Substitutions in a minibinder against a Domibacillus HPr domain

The surface that the binder covered on its target, an HPr domain-containing protein from Domibacillus, ran from a mostly polar stretch of strand and loop to a helical patch of exposed isoleucine, methionine and leucine. The binder was a helical minibinder of 93 residues.

Target sequence: MFVKTVYISGFMPENATLLVHLASQYVSDIHLEYQNRKVNVKSIMGVLSLGSIKGEMTLTAKGIDEYEAIKAIGAAMESKKTRSA

Starting binder sequence: NNAGLKNYPSKESEKRFQKFVDYADKLFDKLYAFLAKNLKKVSKKKARKMYLKILDILAKKFSDDAMIQKNIKYLKTKKVFGLFYEHVELLAQ

Co-folded model of the target and the binder:
Amino acid sequence: MFVKTVYISGFMPENATLLVHLASQYVSDIHLEYQNRKVNVKSIMGVLSLGSIKGEMTLTAKGIDEYEAIKAIGAAMESKKTRSA
Amino acid sequence: NNAGLKNYPSKESEKRFQKFVDYADKLFDKLYAFLAKNLKKVSKKKARKMYLKILDILAKKFSDDAMIQKNIKYLKTKKVFGLFYEHVELLAQ
């Protein structure tokens, strides 16, 4: 199991589809935890249930590709912080 | 109330919220799989009615949990349905 703390300035629901699609490419079980709410990142309804949030979140992955999953998903979440449309 | 501890999540509240997420995930897995396979046959309006019906079932099941009800109200918005439907279209490719 691999655990990483991720800092997000805002998780916009519009990015949920891309996040779920990216996470679905990995075999590992992947979860995102915020304020004692834990959701499966491969589930569009789970991710959408988080809404617009910012601050500290915990990203966890458990499986054969857990390191690659955490690295890719963490980077994708943080890159949205530094880019605007 | 002891002023500083209003609405603090309990361990039981956390478990109930997780149960809600797990149930929603199972129900909507079936819906998005069905819609992705039948995208040409089922209109977007019909898909939204099915989507909202599932949320009504969840709202009834968890009717006494204010945090869950707030989440369901958010999930019922047209914006969130649109994002859900966008994912269906992606899977249908």

Every structure was predicted, and every effect came from comparing computed interfaces, with nothing measured. Each design made one substitution in the template, meaning the best design up to that point.

Binding was first evaluated for F84N, which was predicted to hurt it. In the binder's fourth helix, Phe84 had rested against the target's Ile44 and Met45, whereas the variant could not be placed with confidence. A small polar amide was probably a poor replacement for a ring beside these hydrophobic side chains. Phe84 was kept.

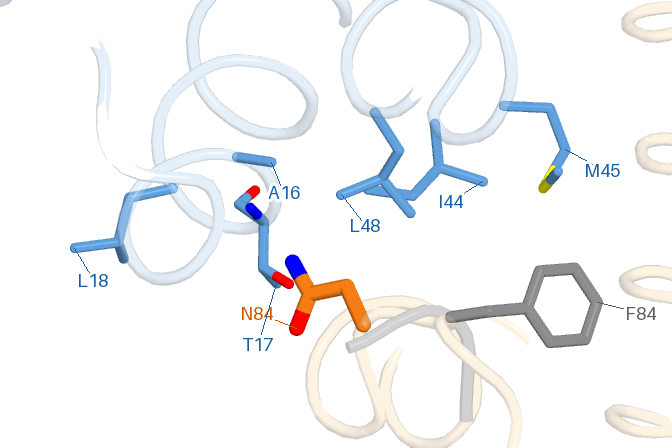
F84N is laid onto the earlier design's pose, with the old side chain gray, the new one orange and target residues, including Ile44, Met45 and Leu48, blue. Dashes in these pictures mark polar contacts in a single prediction; the description keeps to bonds found in a majority of the models.

Judged against the template, Y32I conferred improved predicted binding. Tyr32, in the binder's first helix, had made no steady contact, and Ile32 only grazed the target's Ile44. Elsewhere, binder Gln18 lost its packing on target Lys38, and binder Phe84 its packing on target Ile44, so the contacts did not explain the gain. This design became the template.

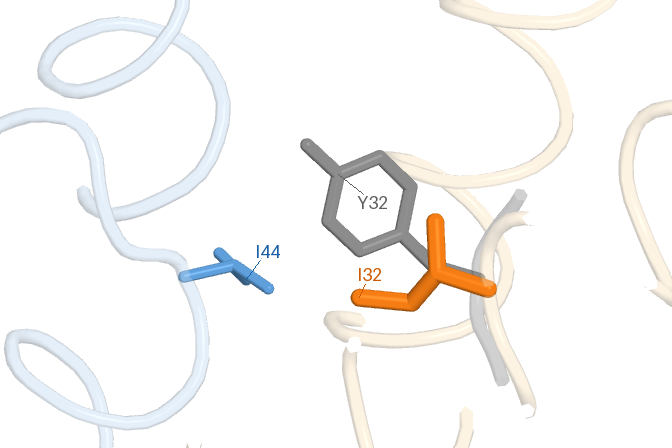
Y32I is shown beside the target's Ile44.

Modelled in complex with the target, the Y51W variant was seemingly a far weaker binder. Tyr51, in the binder's second helix, had lain against the target's Met45, and no reliable pose emerged with tryptophan. Binder Phe28, Leu75 and Phe84 also surrounded that methionine, so the larger ring may have lacked room. Tyr51 stayed.

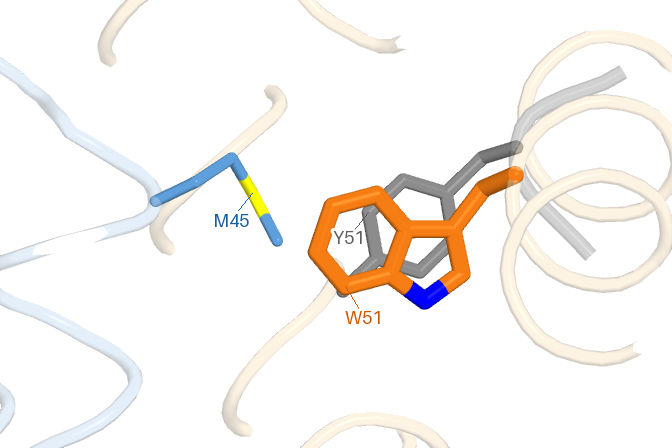
Y51W is shown beside the target's Met45.

Y74I in the binder was expected to lower affinity. Tyr74, in the third helix, had covered the target's loop residue Gly51, but the variant's placement was uncertain. Glycine leaves the backbone exposed, and a flat ring plausibly lay on it better than a short, branched side chain could. The template kept Tyr74.

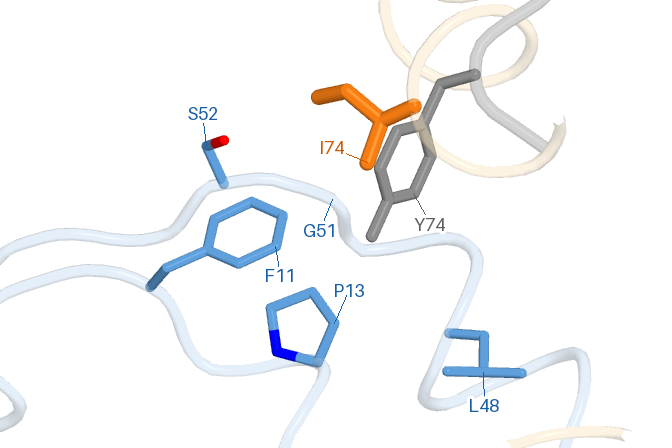
Y74I is shown near the target's Pro13, Leu48 and Gly51.

When D25Y was made, predicted binding went down. Asp25, in the binder's first helix, had formed a hydrogen bond with the target's Ser43, and the tyrosine variant had no dependable pose. A short carboxylate is a good partner for a serine hydroxyl, and a long aromatic side chain probably could not reproduce that geometry. The substitution was dropped.

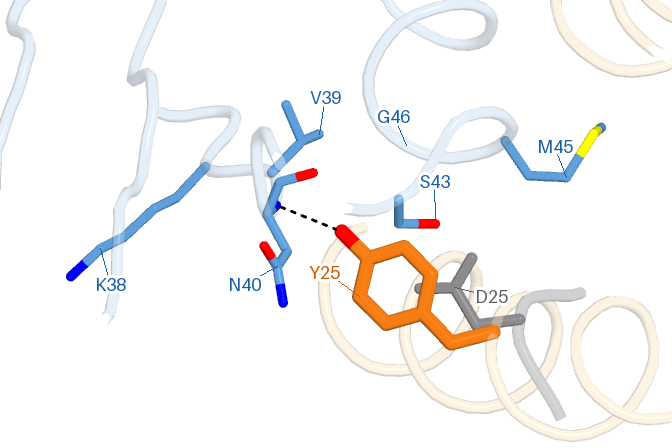
D25Y is shown with the target's Asn40, Ser43 and Met45.

D25L rendered the binder far less sticky toward the target in the model, and again the complex could not be placed reliably. Leucine is close to aspartate in size, but its side chain cannot hydrogen bond to the target's Ser43. Together with the tyrosine result, this suggested a need for a short polar partner. Binder Asp25 remained.

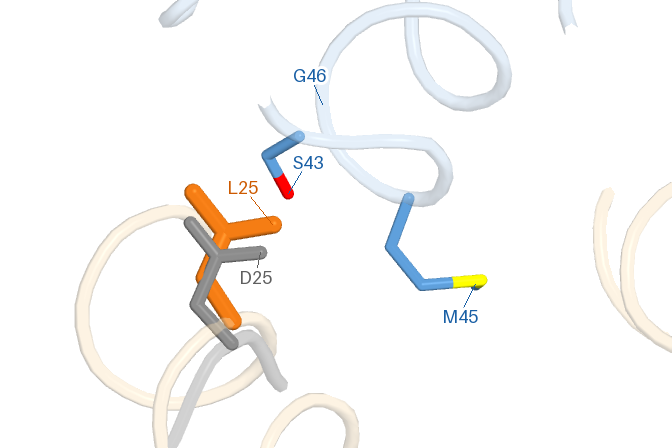
D25L is shown with the target's Ser43, Met45 and Gly46.

Binding was next evaluated for L75V, which hurt it in the prediction. Leu75, in the binder's third helix, had touched the target's Met45, Leu48 and Ser49, while the valine's contacts could not be assigned with confidence. Valine is shorter and less favorable in a helix, and either property could have mattered. Leu75 was retained.

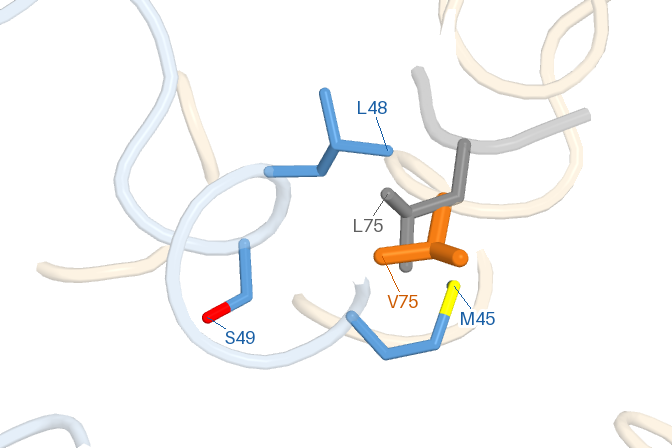
L75V is shown against the target's Met45, Leu48 and Ser49.

Compared with the template, E14L conferred greatly diminished predicted binding. The binder's Glu14, in the first helix, had leaned on the target's loop residue Asn36, and the leucine variant gave no trustworthy pose. A purely hydrophobic side chain probably suited this polar corner poorly. The template was unchanged.

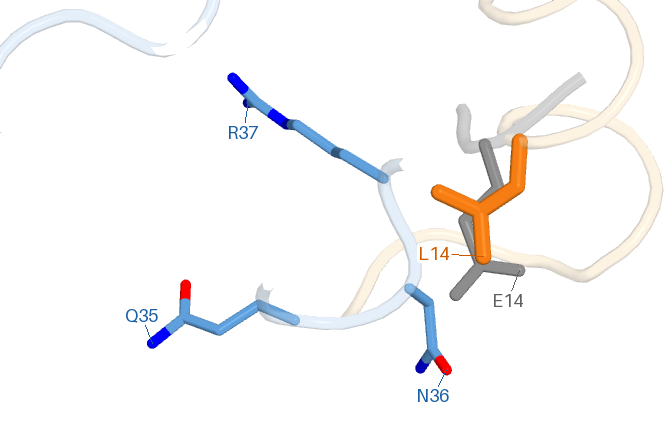
E14L is shown near the target's Gln35, Asn36 and Arg37.

The modelled F84L variant was seemingly a weaker binder. In this template, binder Phe84 had packed against the target's Met45, and with leucine the binding arrangement was uncertain. Since both asparagine and leucine fell short, the position appeared to need the size or shape of the ring as well as its hydrophobicity. Phe84 stayed again.

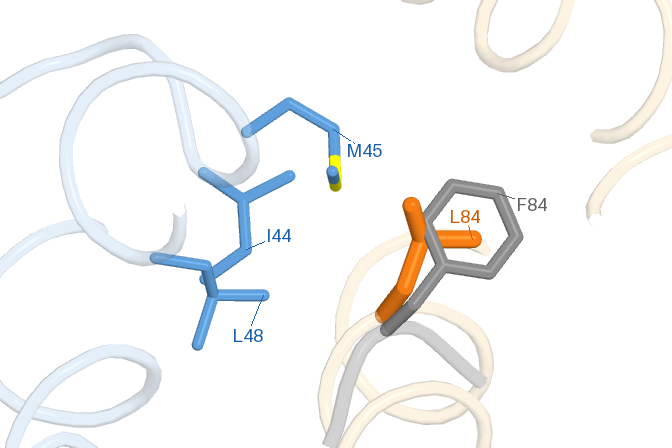
F84L is shown with the target's Ile44, Met45 and Leu48.

E14K in the binder was expected to raise affinity. Lys14 kept the contact with the target's Asn36 and added a salt bridge to its Glu33. Elsewhere, binder Val21 gained packing on target Val39, while binder Glu86 lost a hydrogen bond to target Thr17. The likely benefit was an opposite charge placed near Glu33, which neither glutamate nor leucine could offer. This design, carrying Y32I+E14K, became the template.

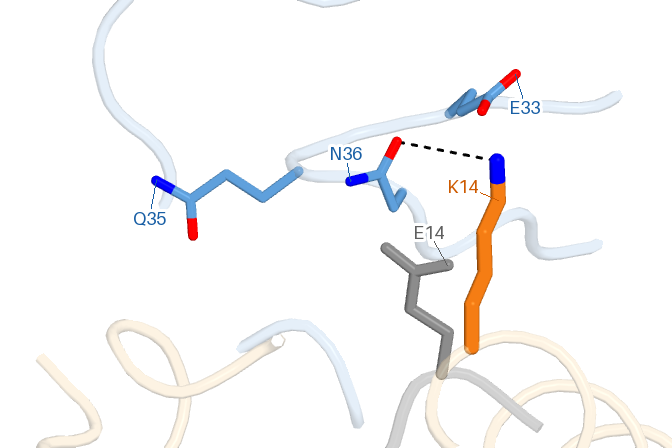
E14K is shown with the target's Glu33, Gln35 and Asn36.

When F28L was made, computed binding fell sharply. Phe28, in the binder's first helix, had pressed against the target's Met45, and the model could not settle on a pose for the variant. Aromatic rings pack favorably against methionine sulfur, and leucine probably offered too little of that broad surface. Phe28 was kept.

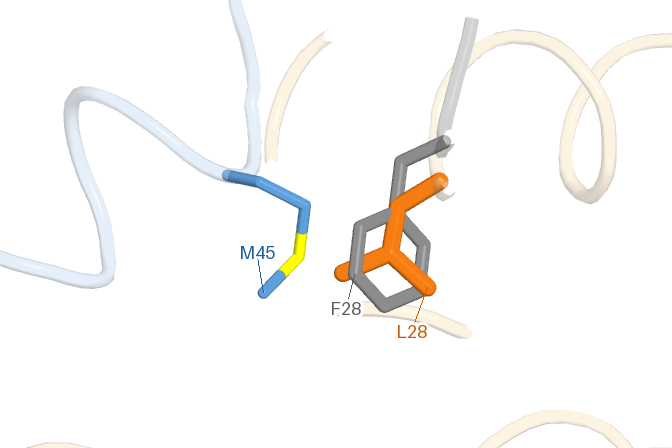
F28L is shown beside the target's Met45.

Q18L rendered the binder far stickier toward the target in the prediction. Gln18, in the first helix, had touched the target's Lys38 and hydrogen bonded to its backbone. Leu18 spread across the target's His31, Lys38 and Val39, and its own backbone bonded to that of Lys38. Binder Ser10 and Ser13 gained hydrogen bonds to target Asn36, and binder Lys14 gained packing on target Glu33, although binder Leu90 left target His21. Even polar residues have nonpolar faces and stems, and leucine seemingly used these to seat the helix against the strands. The template now carried Y32I+E14K+Q18L.

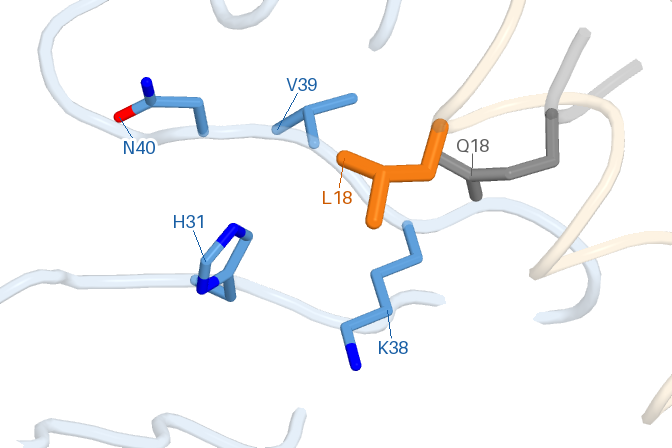
Q18L is shown with the target's His31, Lys38 and Val39.

Binding was evaluated for L83F, which was predicted to hurt it greatly. In the binder's fourth helix, Phe83 met the same target residues as Leu83 had: Pro13, Glu14 and Leu48. However, binder Lys79 lost its salt bridge to the target's Glu14, and binder Lys14 lost packing on the target's Glu33 and Lys38. The bulkier ring may have shifted the whole binder. Leu83 remained.

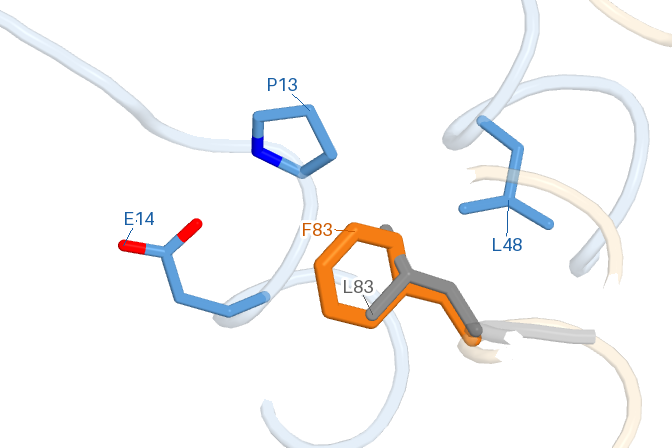
L83F is shown against the target's Pro13, Glu14 and Leu48.

Judged against the template, V21S conferred essentially no change in predicted binding. Val21, in the binder's first helix, had sat against the target's Val39 and Gly46, whereas Ser21 only brushed those residues and Ser43. Binder Lys14 also lost its packing on target Lys38. Close packing at position 21 apparently mattered little, but without a gain the template kept valine.

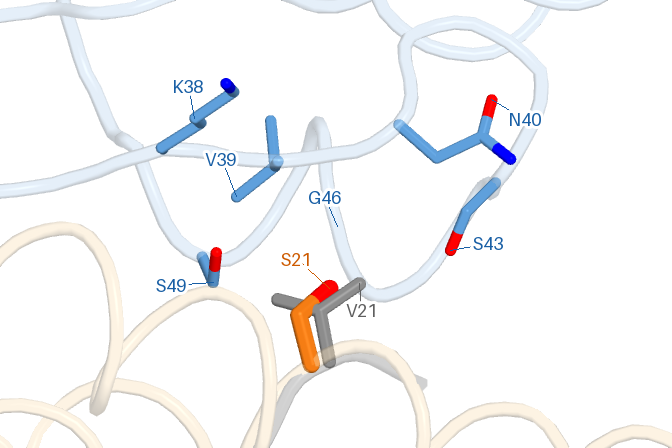
V21S is shown near the target's Val39, Ser43 and Gly46.

Modelled with the target, the L18D variant was seemingly a much weaker binder. Where binder Leu18 had covered the target's His31, Lys38 and Val39, Asp18 scarcely reached Lys38. The hydrogen bonds from binder Ser10 and Ser13 to target Asn36 vanished, as did the packing of binder Lys14 on target Glu33. Despite the nearby target lysine, this site appeared to favor nonpolar contact over a negative charge. Leu18 stayed.

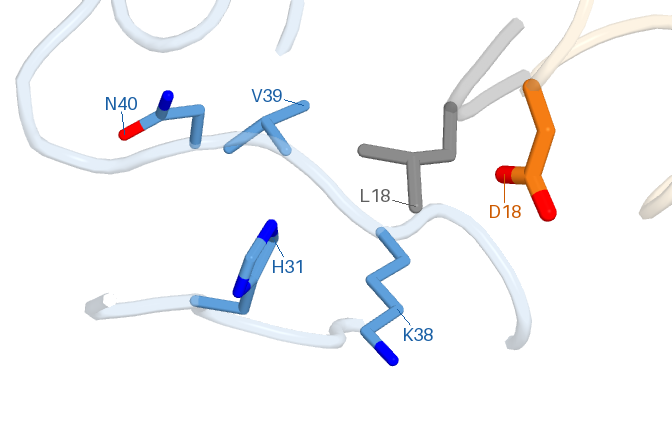
L18D is shown with the target's His31, Lys38 and Val39.

V80W in the binder was expected to lower affinity. Val80, in the fourth helix, had touched the target's Leu48. Trp80 kept that contact, hydrogen bonded to the Leu48 backbone and reached the target's Pro13, while binder Ser13 gained packing on target Asn36. Yet binder Tyr51 came away from target Met45, and binder Asn71 from target Ser49. Making room for tryptophan probably cost more than its new contacts returned, and Val80 was retained.

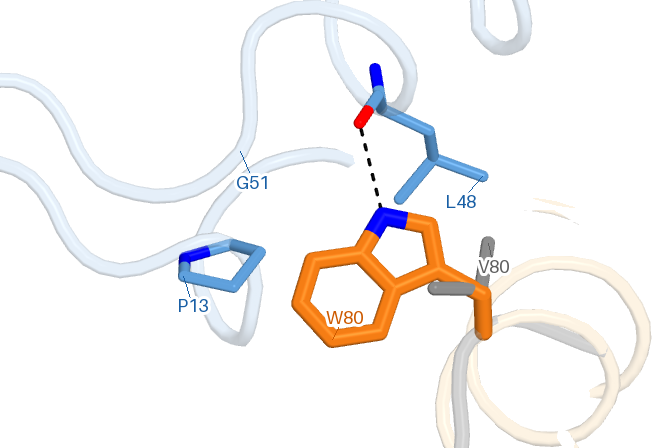
V80W is shown with the target's Pro13, Leu48 and Gly51.

When F28Y was made, predicted binding stayed about level. Binder Tyr28 lay against the target's Met45 just as phenylalanine had. Set beside the leucine result, this suggested that the aromatic ring mattered and an added hydroxyl was merely tolerated. The template kept Phe28.

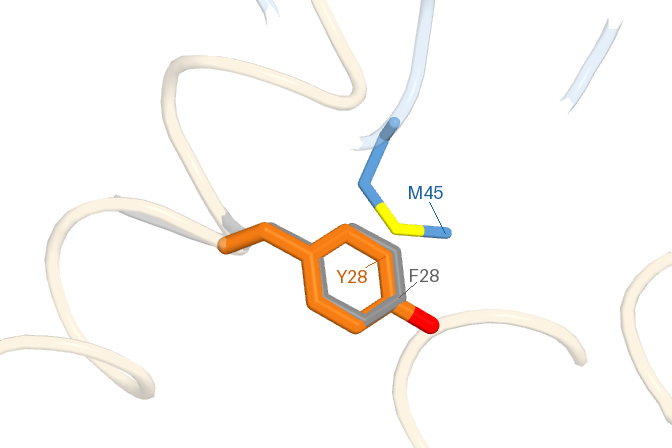
F28Y is shown beside the target's Met45.

N71I rendered the modelled binder less sticky toward the target. Asn71, in the binder's third helix, had touched the target's Ser49 and hydrogen bonded to its backbone, and Ile71 kept only the packing. Binder Lys79 gained packing on target Glu14, but binder Ser10 and Ser13 lost their bonds to target Asn36, and binder Lys14 its packing on target Glu33. The amide may have helped hold the binder in register, and Asn71 stayed.

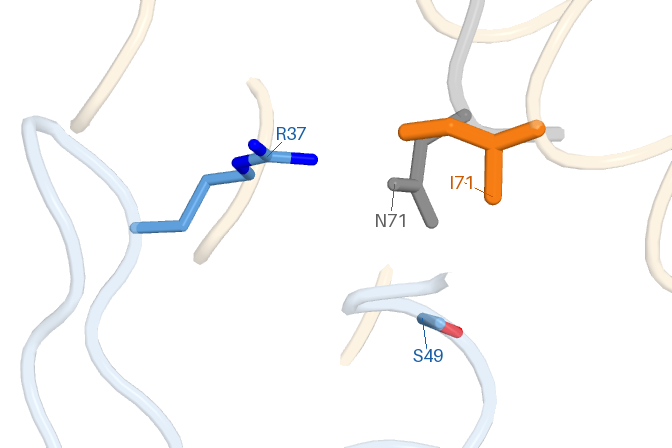
N71I is shown near the target's Arg37 and Ser49.

Binding was evaluated for I32W, which was computed to hurt it. Binder Trp32 packed against the target's Ile44, which Ile32 had only grazed, and binder Leu90 regained contact with target His21. As with the earlier substitution here, the contacts did not account for the outcome, though isoleucine had now outranked two aromatic residues. Ile32 was kept.

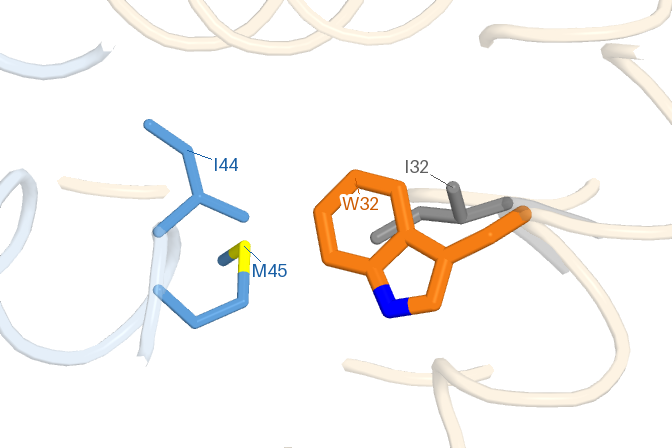
I32W is shown beside the target's Ile44 and Met45.

The best design overall was E14K+Q18L+Y32I. Its interface was modelled with confidence, and its predicted binding was far better than that of the starting design.

Final binder sequence: NNAGLKNYPSKESKKRFLKFVDYADKLFDKLIAFLAKNLKKVSKKKARKMYLKILDILAKKFSDDAMIQKNIKYLKTKKVFGLFYEHVELLAQ

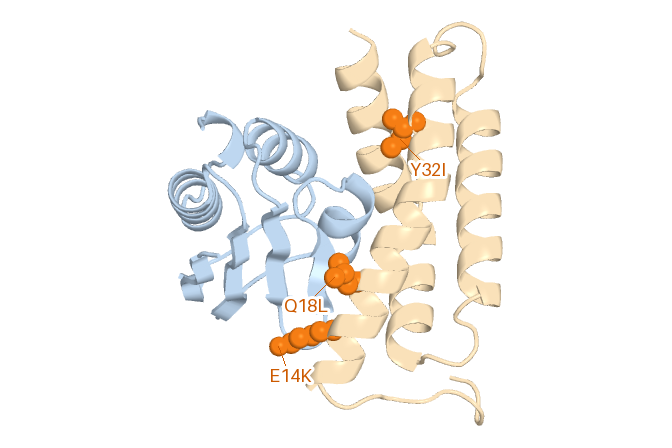
The whole final complex is shown with the target pale blue, the binder pale orange and the side chains from E14K+Q18L+Y32I as orange spheres.

Along the target's strands and adjoining loop, the predictions favored a lysine at binder position 14, paired with target Glu33, and a leucine at position 18, lying across target His31, Lys38 and Val39. Around the target's Met45 and Leu48, they favored phenylalanine or tyrosine at binder position 28, tyrosine at 51, phenylalanine at 84 and leucines at 75 and 83, with binder Tyr74 covering target Gly51. They also favored short polar side chains where hydrogen bonds were available, namely binder Asp25 for target Ser43 and binder Asn71 for the backbone of target Ser49. Isoleucine was preferred at binder position 32, while position 21 accepted valine or serine.

The predictions disfavored extra bulk at binder positions 32, 51, 80 and 83, smaller side chains at 28, 74, 75 and 84, hydrophobic replacements at 14, 25 and 71, and aspartate at 18. In these models the target rewarded side chains matched to each site in size and polarity, and added local contact alone was no assurance of better predicted binding.